# Designing a minibinder for a Bacillaceae hydrocarbon binding protein

The target is a hydrocarbon binding protein from Bacillaceae: MSGYEQWKQTSISAFSDFLFRQELLPNLFGKETPFILYWAGKDLARKYPLATMDDVIAFFEHAGWGNLSLLEEKKDSCEFQLDGSLVAMRFDYSGECTFQLEAGFLAQQFEQQKGYVTEAFEQQKRRTKTVLFTVKWDRKDKS

The starting binder is: GHRSVEETVAALIAYVERRQPDAHPLALAILRRELRRQAPRLLRRIDEDPERAQGQIDTIVFSLALLLGTDDTAALRRAVLDAVGQ

Co-folded model of the target and the binder:
């Protein structure tokens, strides 16, 4: 896994991300794109297991997904905010967008770190151009 | 009798195919894979500890709701219960 430093340090245009996320993937997967991306995010997390939430936050930055921050932690849930210029640009785009790839990745990282079956819910906040992720687990449901 | 893992998975896939006949094949393949992972635990818990089965049902309902693009969790919950033979 340490062989990826060159990829993390090399920049590409935001247009490349736009072409994949907003054009290619929706054209390939149709209306089930959010479902497919949620599970693809979980699969990606299984391939790139991370030890801490700080590592997850850093991964979001390196992957160009945005600035992730922890807002609140409760007994059986926690909330994260996603923001940043690319996130804002996706809200400025007139088409629909989904953050289910990020949600699935986050849920699976949490599940791997905490050991409980975990799901994550996205809420798009168009006024502020941010995403709220609510990560929920059932403490009776160890994975 | 007892519902097997394969019977439960097949019933839920059939339910999704009836609700969404044009569902993308990759979405169905992913759903089938994930149901095969989840169903054994659900089937054990329904028999042994029904209160803990609730969490497993909620997890499956979440997956179905996301695929079908619906928030009608009551209908999805009934579909899960029917699929396990409850």
């Amino acid at each position: 896994m340490s062989g990826y430093e060159q990829w993390k340090q090399t920049s590409i245009s935001a247009f490349s991300d736009f072409l994949f996320r907003q054009e290619l993937l929706p054209n390939l997967f149709g209306k089930e794109t959010p479902f497919i991306l949620y599970w693809a995010g979980k699969d990606l997390a299984r391939k790139y297991p991370l030890a801490t939430m700080d590592d997850v936050i850093a991964f979001f930055e390196h992957a160009g997904w945005g600035n992730l921050s922890l807002l609140e932690e409760k007994k059986d849930s926690c909330e994260f905010q996603l923001d940043g210029s690319l996130v804002a640009m996706r809200f400025d785009y007139s088409g629909e967008c989904t953050f289910q790839l990020e949600a699935g990745f986050l849920a699976q990282q949490f599940e791997q770190q905490k050991g409980y079956v975990t799901e994550a819910f996205e809420q798009q906040k168009r006024r502020t151009k941010t995403v709220l992720f609510t990560v929920k687990w059932d403490r009776k449901d160890k994975s | 009798g007892h519902r097997s893992v394969e019977e439960t998975v097949a019933a839920l896939i059939a339910y999704v195919e009836r609700r969404q006949p044009d569902a993308h094949p990759l979405a169905l393949a992913i759903l089938r894979r994930e149901l095969r992972r989840q169903a054994p635990r659900l089937l054990r818990r329904i028999d042994e500890d029904p209160e803990r089965a609730q969490g497993q049902i909620d997890t499956i309902v979440f997956s179905l709701a996301l695929l079908l693009g619906t928030d009608d969790t009551a209908a999805l919950r009934r579909a899960v219960l029917d699929a396990v033979g409850q």

All structures and outcomes here are computed predictions, untested by experiment.

1. What happens when the binder takes Gln20Lys and Ala23Asn together? Both sit in a loop, where Gln20 rests against target Lys31 and hydrogen bonds to target Glu32, which Ala23 only grazes. The variant is predicted to bind worse, so the starting design remains the baseline. Lys20 forms a salt bridge with target Glu32 but lies near the positive Lys31, while binder Asp22 now sits near the negative Glu32. Repulsion may outweigh the new bridge, though the effects of the two edits cannot be separated.

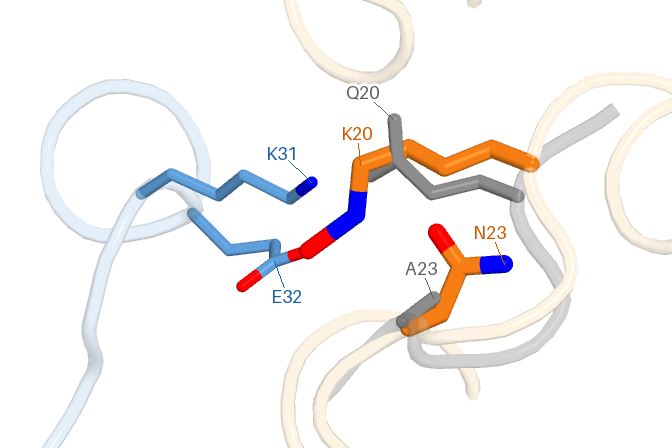
Gln20Lys and Ala23Asn beside target Lys31 and Glu32, with old side chains in gray, new ones in orange and target residues in blue. Only one of the repeated predictions is pictured each time, with dashes for its possible hydrogen bonds; the text follows the consensus of the predictions, so the two can differ.

2. How does His24Phe fare in the same binder loop? His24 hydrogen bonds to the backbone of target Leu28, touches target Phe29 and Glu32, and bonds to Glu32 through its own backbone. Predicted binding is greatly reduced, and the edit is dropped. Phe24 lies against target Leu28 and Phe29 without those hydrogen bonds, suggesting that a ring alone cannot replace histidine's polar interactions.

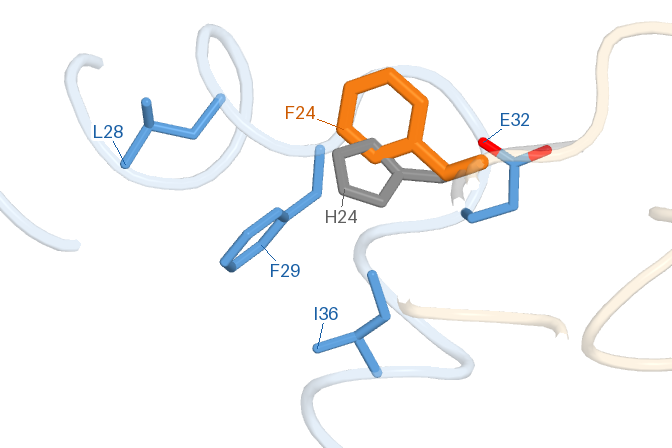
His24Phe with target Leu28, Phe29, Glu32 and Ile36.

3. What does Leu66Tyr do in the binder's third helix? Leu66 nestles among target Pro34, Phe35, Tyr38 and Gln100. The edit is computed to be strongly unfavorable and is not kept. Tyr66 retains only Phe35 and Gln100, and binder Gln56 stops packing against target Asp141. The longer, flatter side chain probably fits this largely nonpolar patch poorly.

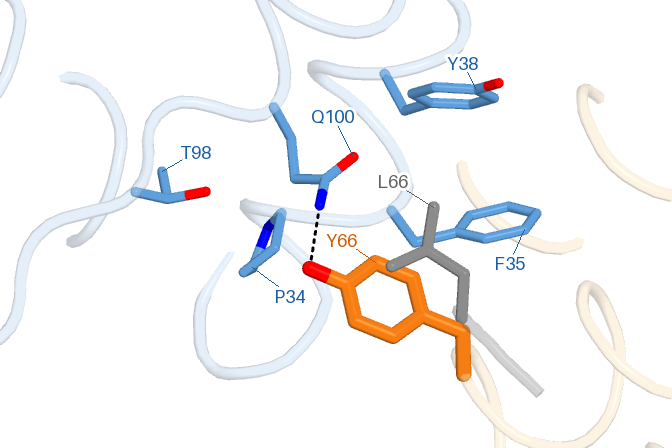
Leu66Tyr among target Pro34, Phe35, Tyr38 and Gln100.

4. Does the neighboring binder position suit a smaller side chain, as in Leu67Ala? Leu67 touches target Glu32 and Phe35. This variant is predicted to bind far worse than the baseline, which stays. Ala67 reaches only Phe35, and binder Arg41 loses its hydrogen bond to the backbone of target Lys142. A methyl group likely covers too little of the aromatic ring.

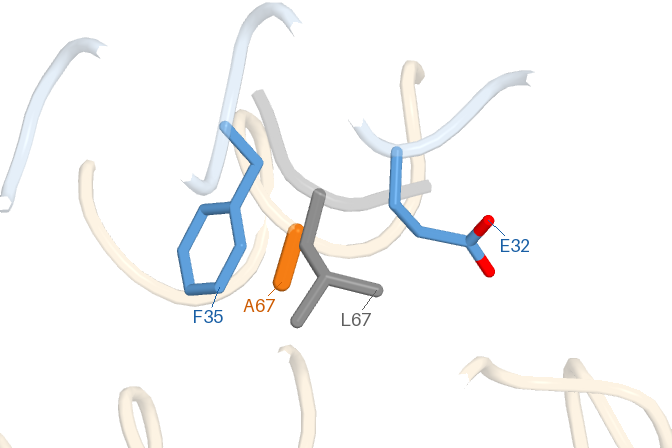
Leu67Ala beside target Glu32 and Phe35.

5. What follows from Arg45Leu in the binder's second helix? Arg45 hydrogen bonds to the backbone of target Lys140 and forms a salt bridge with target Asp141. Predicted binding is essentially unchanged, and the baseline keeps arginine. Leu45 finds no lasting partner, binder Arg41 loses its bond to target Lys142, and binder Gln56 no longer rests on target Asp141. These contacts near the end of the target chain seem to add little, perhaps because water competes for them.

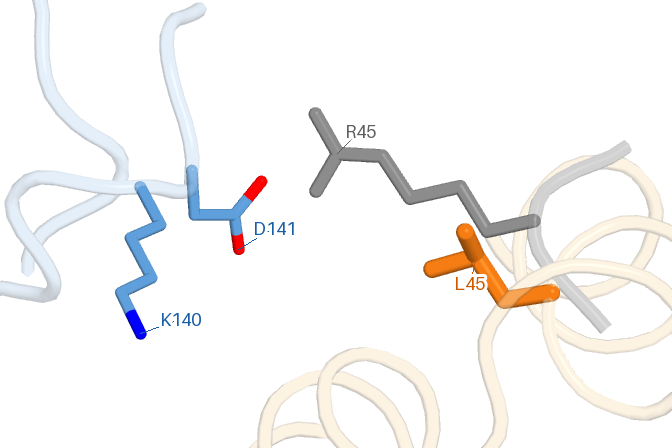
Arg45Leu near target Lys140 and Asp141.

6. How does the second helix respond to Glu34Trp? Binder Glu34 leans on target Trp39 and forms a salt bridge with target Arg46, while lying near the negative target Asp43. The variant is predicted to bind better and becomes the baseline. Trp34 still meets Trp39, but both charge interactions disappear. Binder Arg33 also loses its bridge to Asp43 and its proximity to Arg46, and binder Gln56 stops packing against target Asp141. A broad aromatic contact plausibly serves better than this mixture of attraction and repulsion.

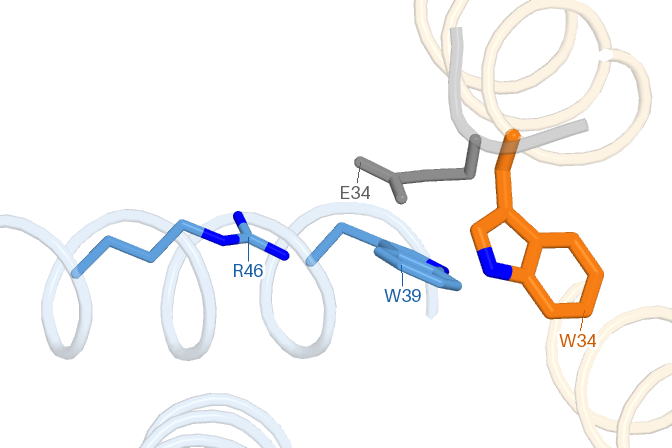
Glu34Trp with target Trp39 and Arg46.

7. With Trp34 in place, what comes of Ser63Glu and Leu66Phe in the binder's third helix? Ser63 just brushes target Phe35 and Trp39, while Leu66 contacts target Pro34, Phe35, Tyr38 and Gln100. Predicted binding is reduced, so neither edit stays. Phe66 keeps leucine's partners, but Glu63 sits near the negative target Glu119. Binder Leu31, Thr59 and Phe62 lose contact with target Phe35, Glu119 and Tyr38, respectively. Charge repulsion is a likely contributor, although the larger residue at 66 may share the blame.

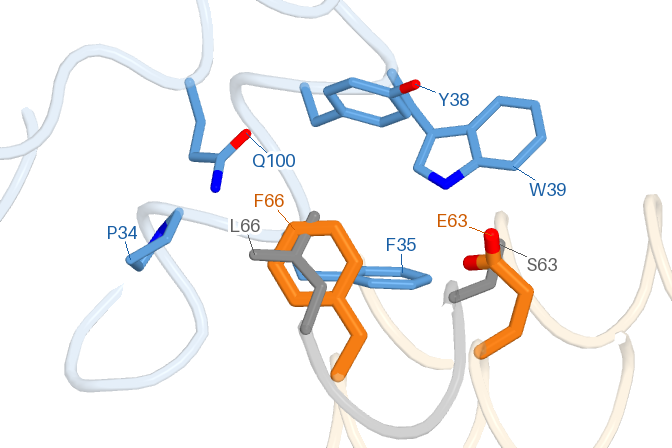
Ser63Glu and Leu66Phe with target Pro34, Phe35, Tyr38, Trp39 and Gln100.

8. What if the aromatic ring moves along that helix, through Phe62Leu and Ser63Trp? Binder Phe62 lies against target Tyr38, Glu119 and Phe121, and Ser63 is scarcely engaged. The pair is computed to be unfavorable and is set aside. Trp63 spreads over target Phe35, Tyr38, Trp39, Lys42 and Glu119, hydrogen bonding to Glu119, whereas Leu62 keeps only Phe121. The added contacts may not repay the loss of Phe62, or tryptophan may be too bulky here.

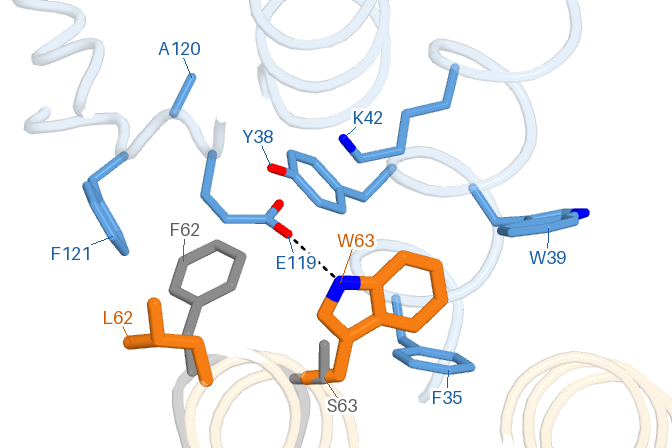
Phe62Leu and Ser63Trp among target Phe35, Tyr38, Trp39, Lys42, Glu119 and Phe121.

9. Does an aliphatic side chain suit the binder loop, as in His24Leu? His24 engages target Phe29, Glu32 and the Leu28 backbone. Predicted binding falls sharply, leaving the baseline as it is. Leu24 makes no consistent contact and the binder shifts, drawing its Leu26 and Ala27 off target Ile36 and its Leu67 off target Glu32. Histidine appears to help position the surrounding interface.

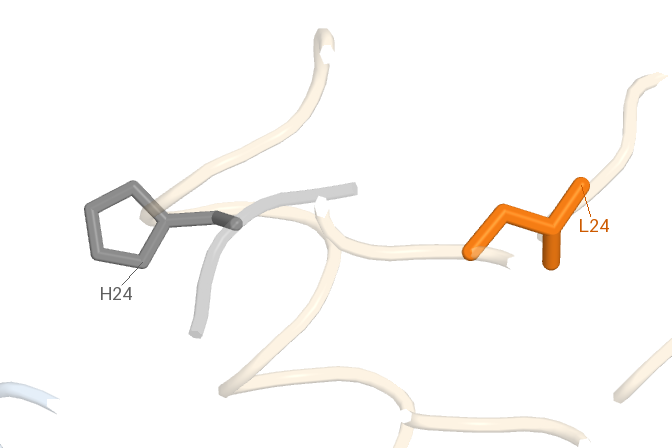
His24Leu, with the baseline binder superimposed on the variant's pose.

10. What is the effect of Leu31Arg with Leu67Tyr? These binder leucines meet target Phe35 from the second and third helices, and Leu67 also touches target Glu32. The variant is predicted to bind much worse and is discarded. It cannot be placed reliably on the target, so its contacts are unknown. A charge against Phe35 could be costly, as could tyrosine's bulk.

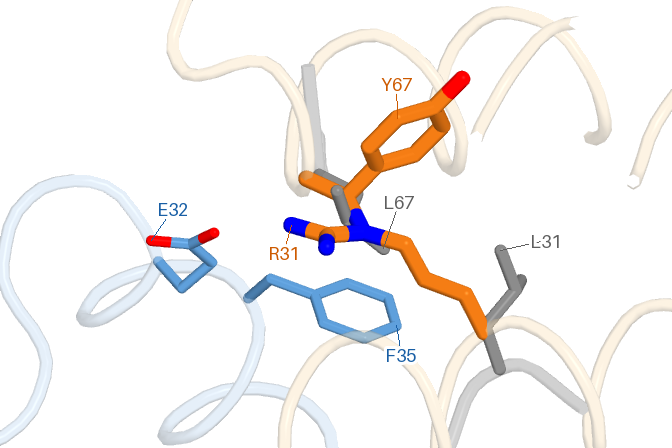
Leu31Arg and Leu67Tyr with target Glu32 and Phe35.

11. What if the binder loop carries its histidine elsewhere, through Gln20His and His24Met? Gln20 hydrogen bonds to target Glu32, while His24 contacts target Leu28, Phe29 and Glu32. The combination is computed to be highly unfavorable, and the baseline stands. No dependable model of the complex emerges. Losing His24 could be enough to explain this, which leaves the effect of His20 open.

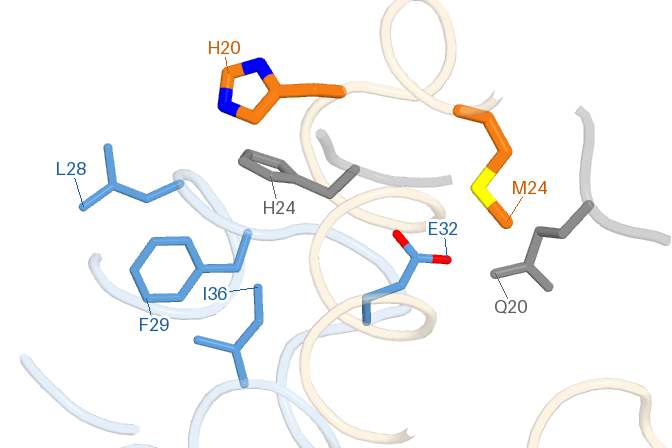
Gln20His and His24Met, overlaid on the baseline pose, with target Leu28, Phe29, Glu32 and Ile36.

12. How do His24Tyr and Leu67Ile perform together? Binder His24 bonds to the target's Leu28 backbone beside Phe29, and binder Leu67 meets target Glu32 and Phe35. Predicted binding is much reduced, and both edits are dropped. The binder's placement is too uncertain for contacts to explain why. Tyrosine can donate a hydrogen bond, but its hydroxyl lies farther out than histidine's nitrogens and may miss the same partner.

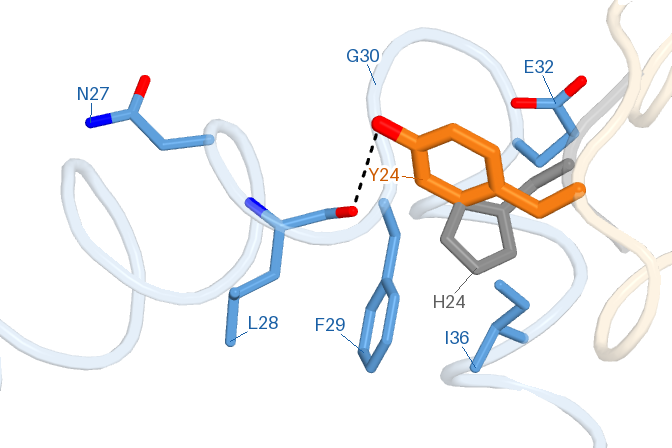
His24Tyr near target Leu28, Phe29, Glu32 and Ile36.

13. What results from His24Val plus Arg52Ala? Binder His24 contacts target Leu28, Phe29 and Glu32, while Arg52, in the third helix, rests against target Lys140. This variant is predicted to bind far worse and is not adopted. Its bound arrangement is unresolved. Valine's side chain cannot hydrogen bond, which may matter at position 24, but the part played by Ala52 is unknown.

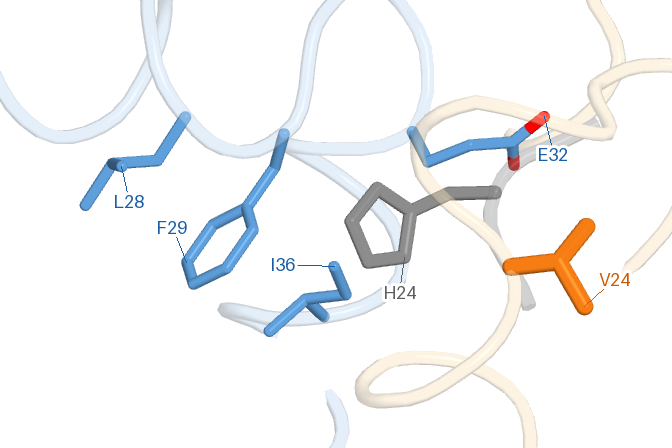
His24Val with target Leu28, Phe29, Glu32 and Ile36.

14. How does the binder fare with the larger residues of Leu26Tyr and Thr59Trp? Leu26, in its second helix, touches target Phe29 and Ile36, and Thr59, in its third, touches target Glu119. The pair is computed to be very unfavorable, so the baseline holds. Tyr26 keeps the same partners, while Trp59 contacts target Val117, Glu119 and Asp138 and hydrogen bonds to Asp141. The contacts do not explain the decline, a reminder that touching more of the target need not help.

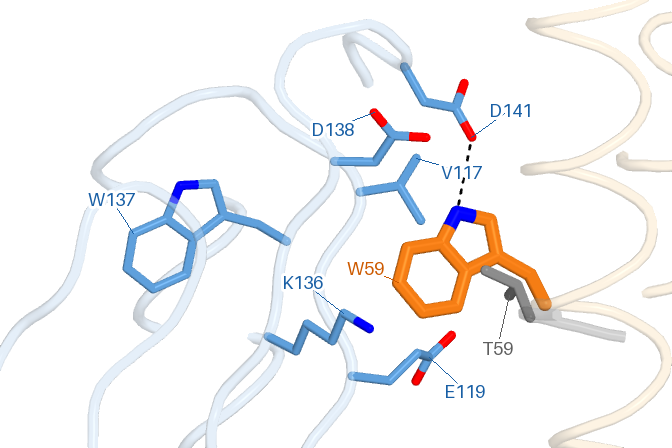
Thr59Trp among target Val117, Glu119, Asp138 and Asp141.

15. What do Leu31Asp and Leu66Ile bring? Both binder leucines contact target Phe35, and Leu66 also meets target Pro34, Tyr38 and Gln100. Predicted binding drops steeply, and neither edit is retained. There is no trustworthy pose to inspect. Burying aspartate against Phe35 would probably be costly, though isoleucine's different branching might also disturb the fit.

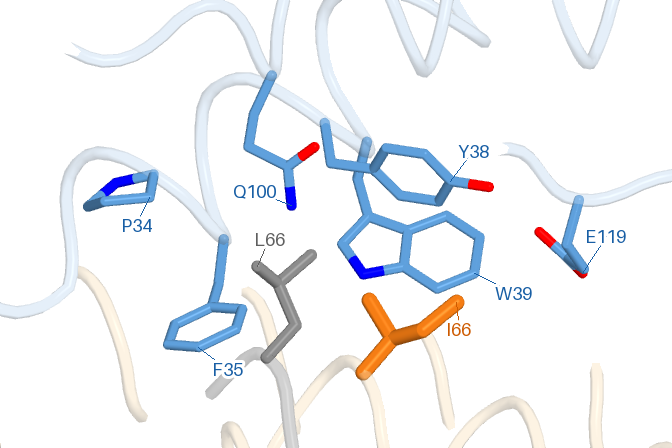
Leu66Ile with target Pro34, Phe35, Tyr38 and Gln100.

16. What changes when Phe62Met swaps a binder ring for a flexible chain? Phe62 spans target Tyr38, Glu119 and Phe121. The variant is predicted to bind worse, so phenylalanine stays. Met62 keeps only Phe121, and binder Leu26 and Leu66 lose target Phe29 and Tyr38, respectively. New salt bridges from binder Arg45 and Arg52 to target Asp138 do not make up the difference. Leucine at 62 gives up the same partners, suggesting that the ring's breadth matters.

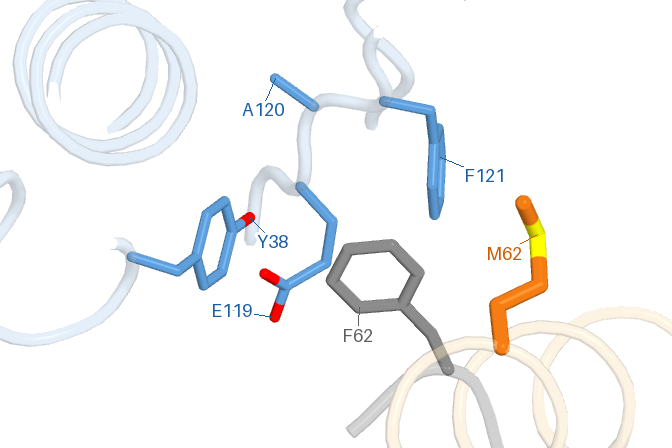
Phe62Met beside target Tyr38, Glu119, Ala120 and Phe121.

17. Where do Ala23Gly and Ser63Gln lead? Ala23 in the binder loop grazes target Glu32, and Ser63 in the third helix hardly reaches target Phe35 and Trp39. Predicted binding is improved, and both edits join Trp34 in the baseline. Gln63 lies against target Trp39 and hydrogen bonds to it and to target Glu119, while Gly23 remains marginal. Binder His24 and Leu67 stop packing against target Glu32, and binder Arg41 loses its bond to target Lys142. Glutamine's neutral amide can both donate and accept hydrogen bonds, which likely suits this site, but glycine may also help by freeing the loop.

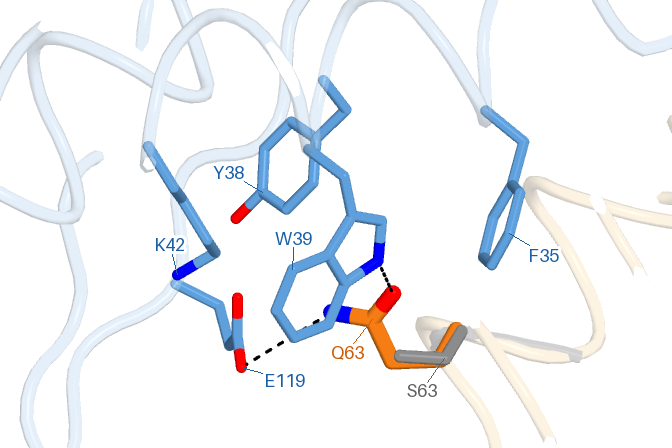
Ser63Gln among target Phe35, Tyr38, Trp39, Lys42 and Glu119.

18. How does this baseline respond to His24Leu and Leu26Met? Binder His24 and Leu26 both touch target Phe29 and Ile36, and His24 also hydrogen bonds to target Leu28 and Glu32. The edits are computed to be strongly unfavorable and are left out. Met26 keeps leucine's partners, and Leu24 touches Phe29 and Glu32, still bonding to Glu32 through its backbone. The bond to the Leu28 backbone is gone, a likely cause that agrees with the other replacements of His24.

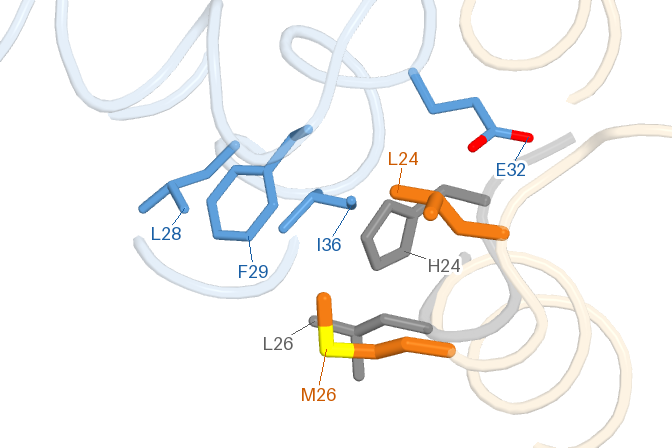
His24Leu and Leu26Met with target Leu28, Phe29, Glu32 and Ile36.

The best design overall carries Ala23Gly, Glu34Trp and Ser63Gln, and is predicted to bind better than the start, with a confidently modelled interface. Its sequence is: GHRSVEETVAALIAYVERRQPDGHPLALAILRRWLRRQAPRLLRRIDEDPERAQGQIDTIVFQLALLLGTDDTAALRRAVLDAVGQ

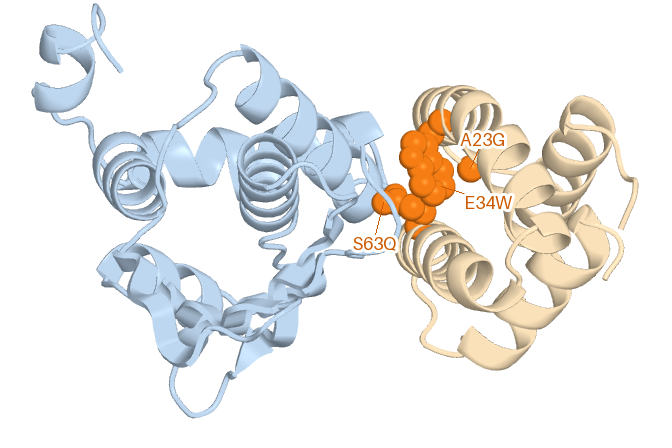
The whole final complex, with the target in pale blue, the binder in pale orange and side chains that differ from the start as orange spheres.

The predictions favor a binder that covers the target's nonpolar surface around Phe29, Phe35, Ile36, Tyr38 and Trp39 with closely fitting hydrophobic side chains. Binder Leu26, Ala27, Ile30, Leu31, Leu66 and Leu67 supply much of that cover, although Ala27 and Ile30 are never varied. Aromatic residues are favored at binder position 34, against target Trp39, and at 62, against target Tyr38 and Phe121.

Among polar residues, the clearest preference is for histidine at binder position 24, bonded to the target's Leu28 backbone. Glutamine at 63, tested only alongside Gly23, appears well suited to linking target Trp39 and Glu119. Binder Arg45 and its salt bridge seem dispensable.

The predictions argue against replacing His24, shrinking Leu67, removing the ring at 62 or putting tyrosine at 66. Less directly, the paired edits warn against a charge at 31 facing target Phe35, like charges beside target Lys31 or Glu119, and bulk added merely to touch more of the target.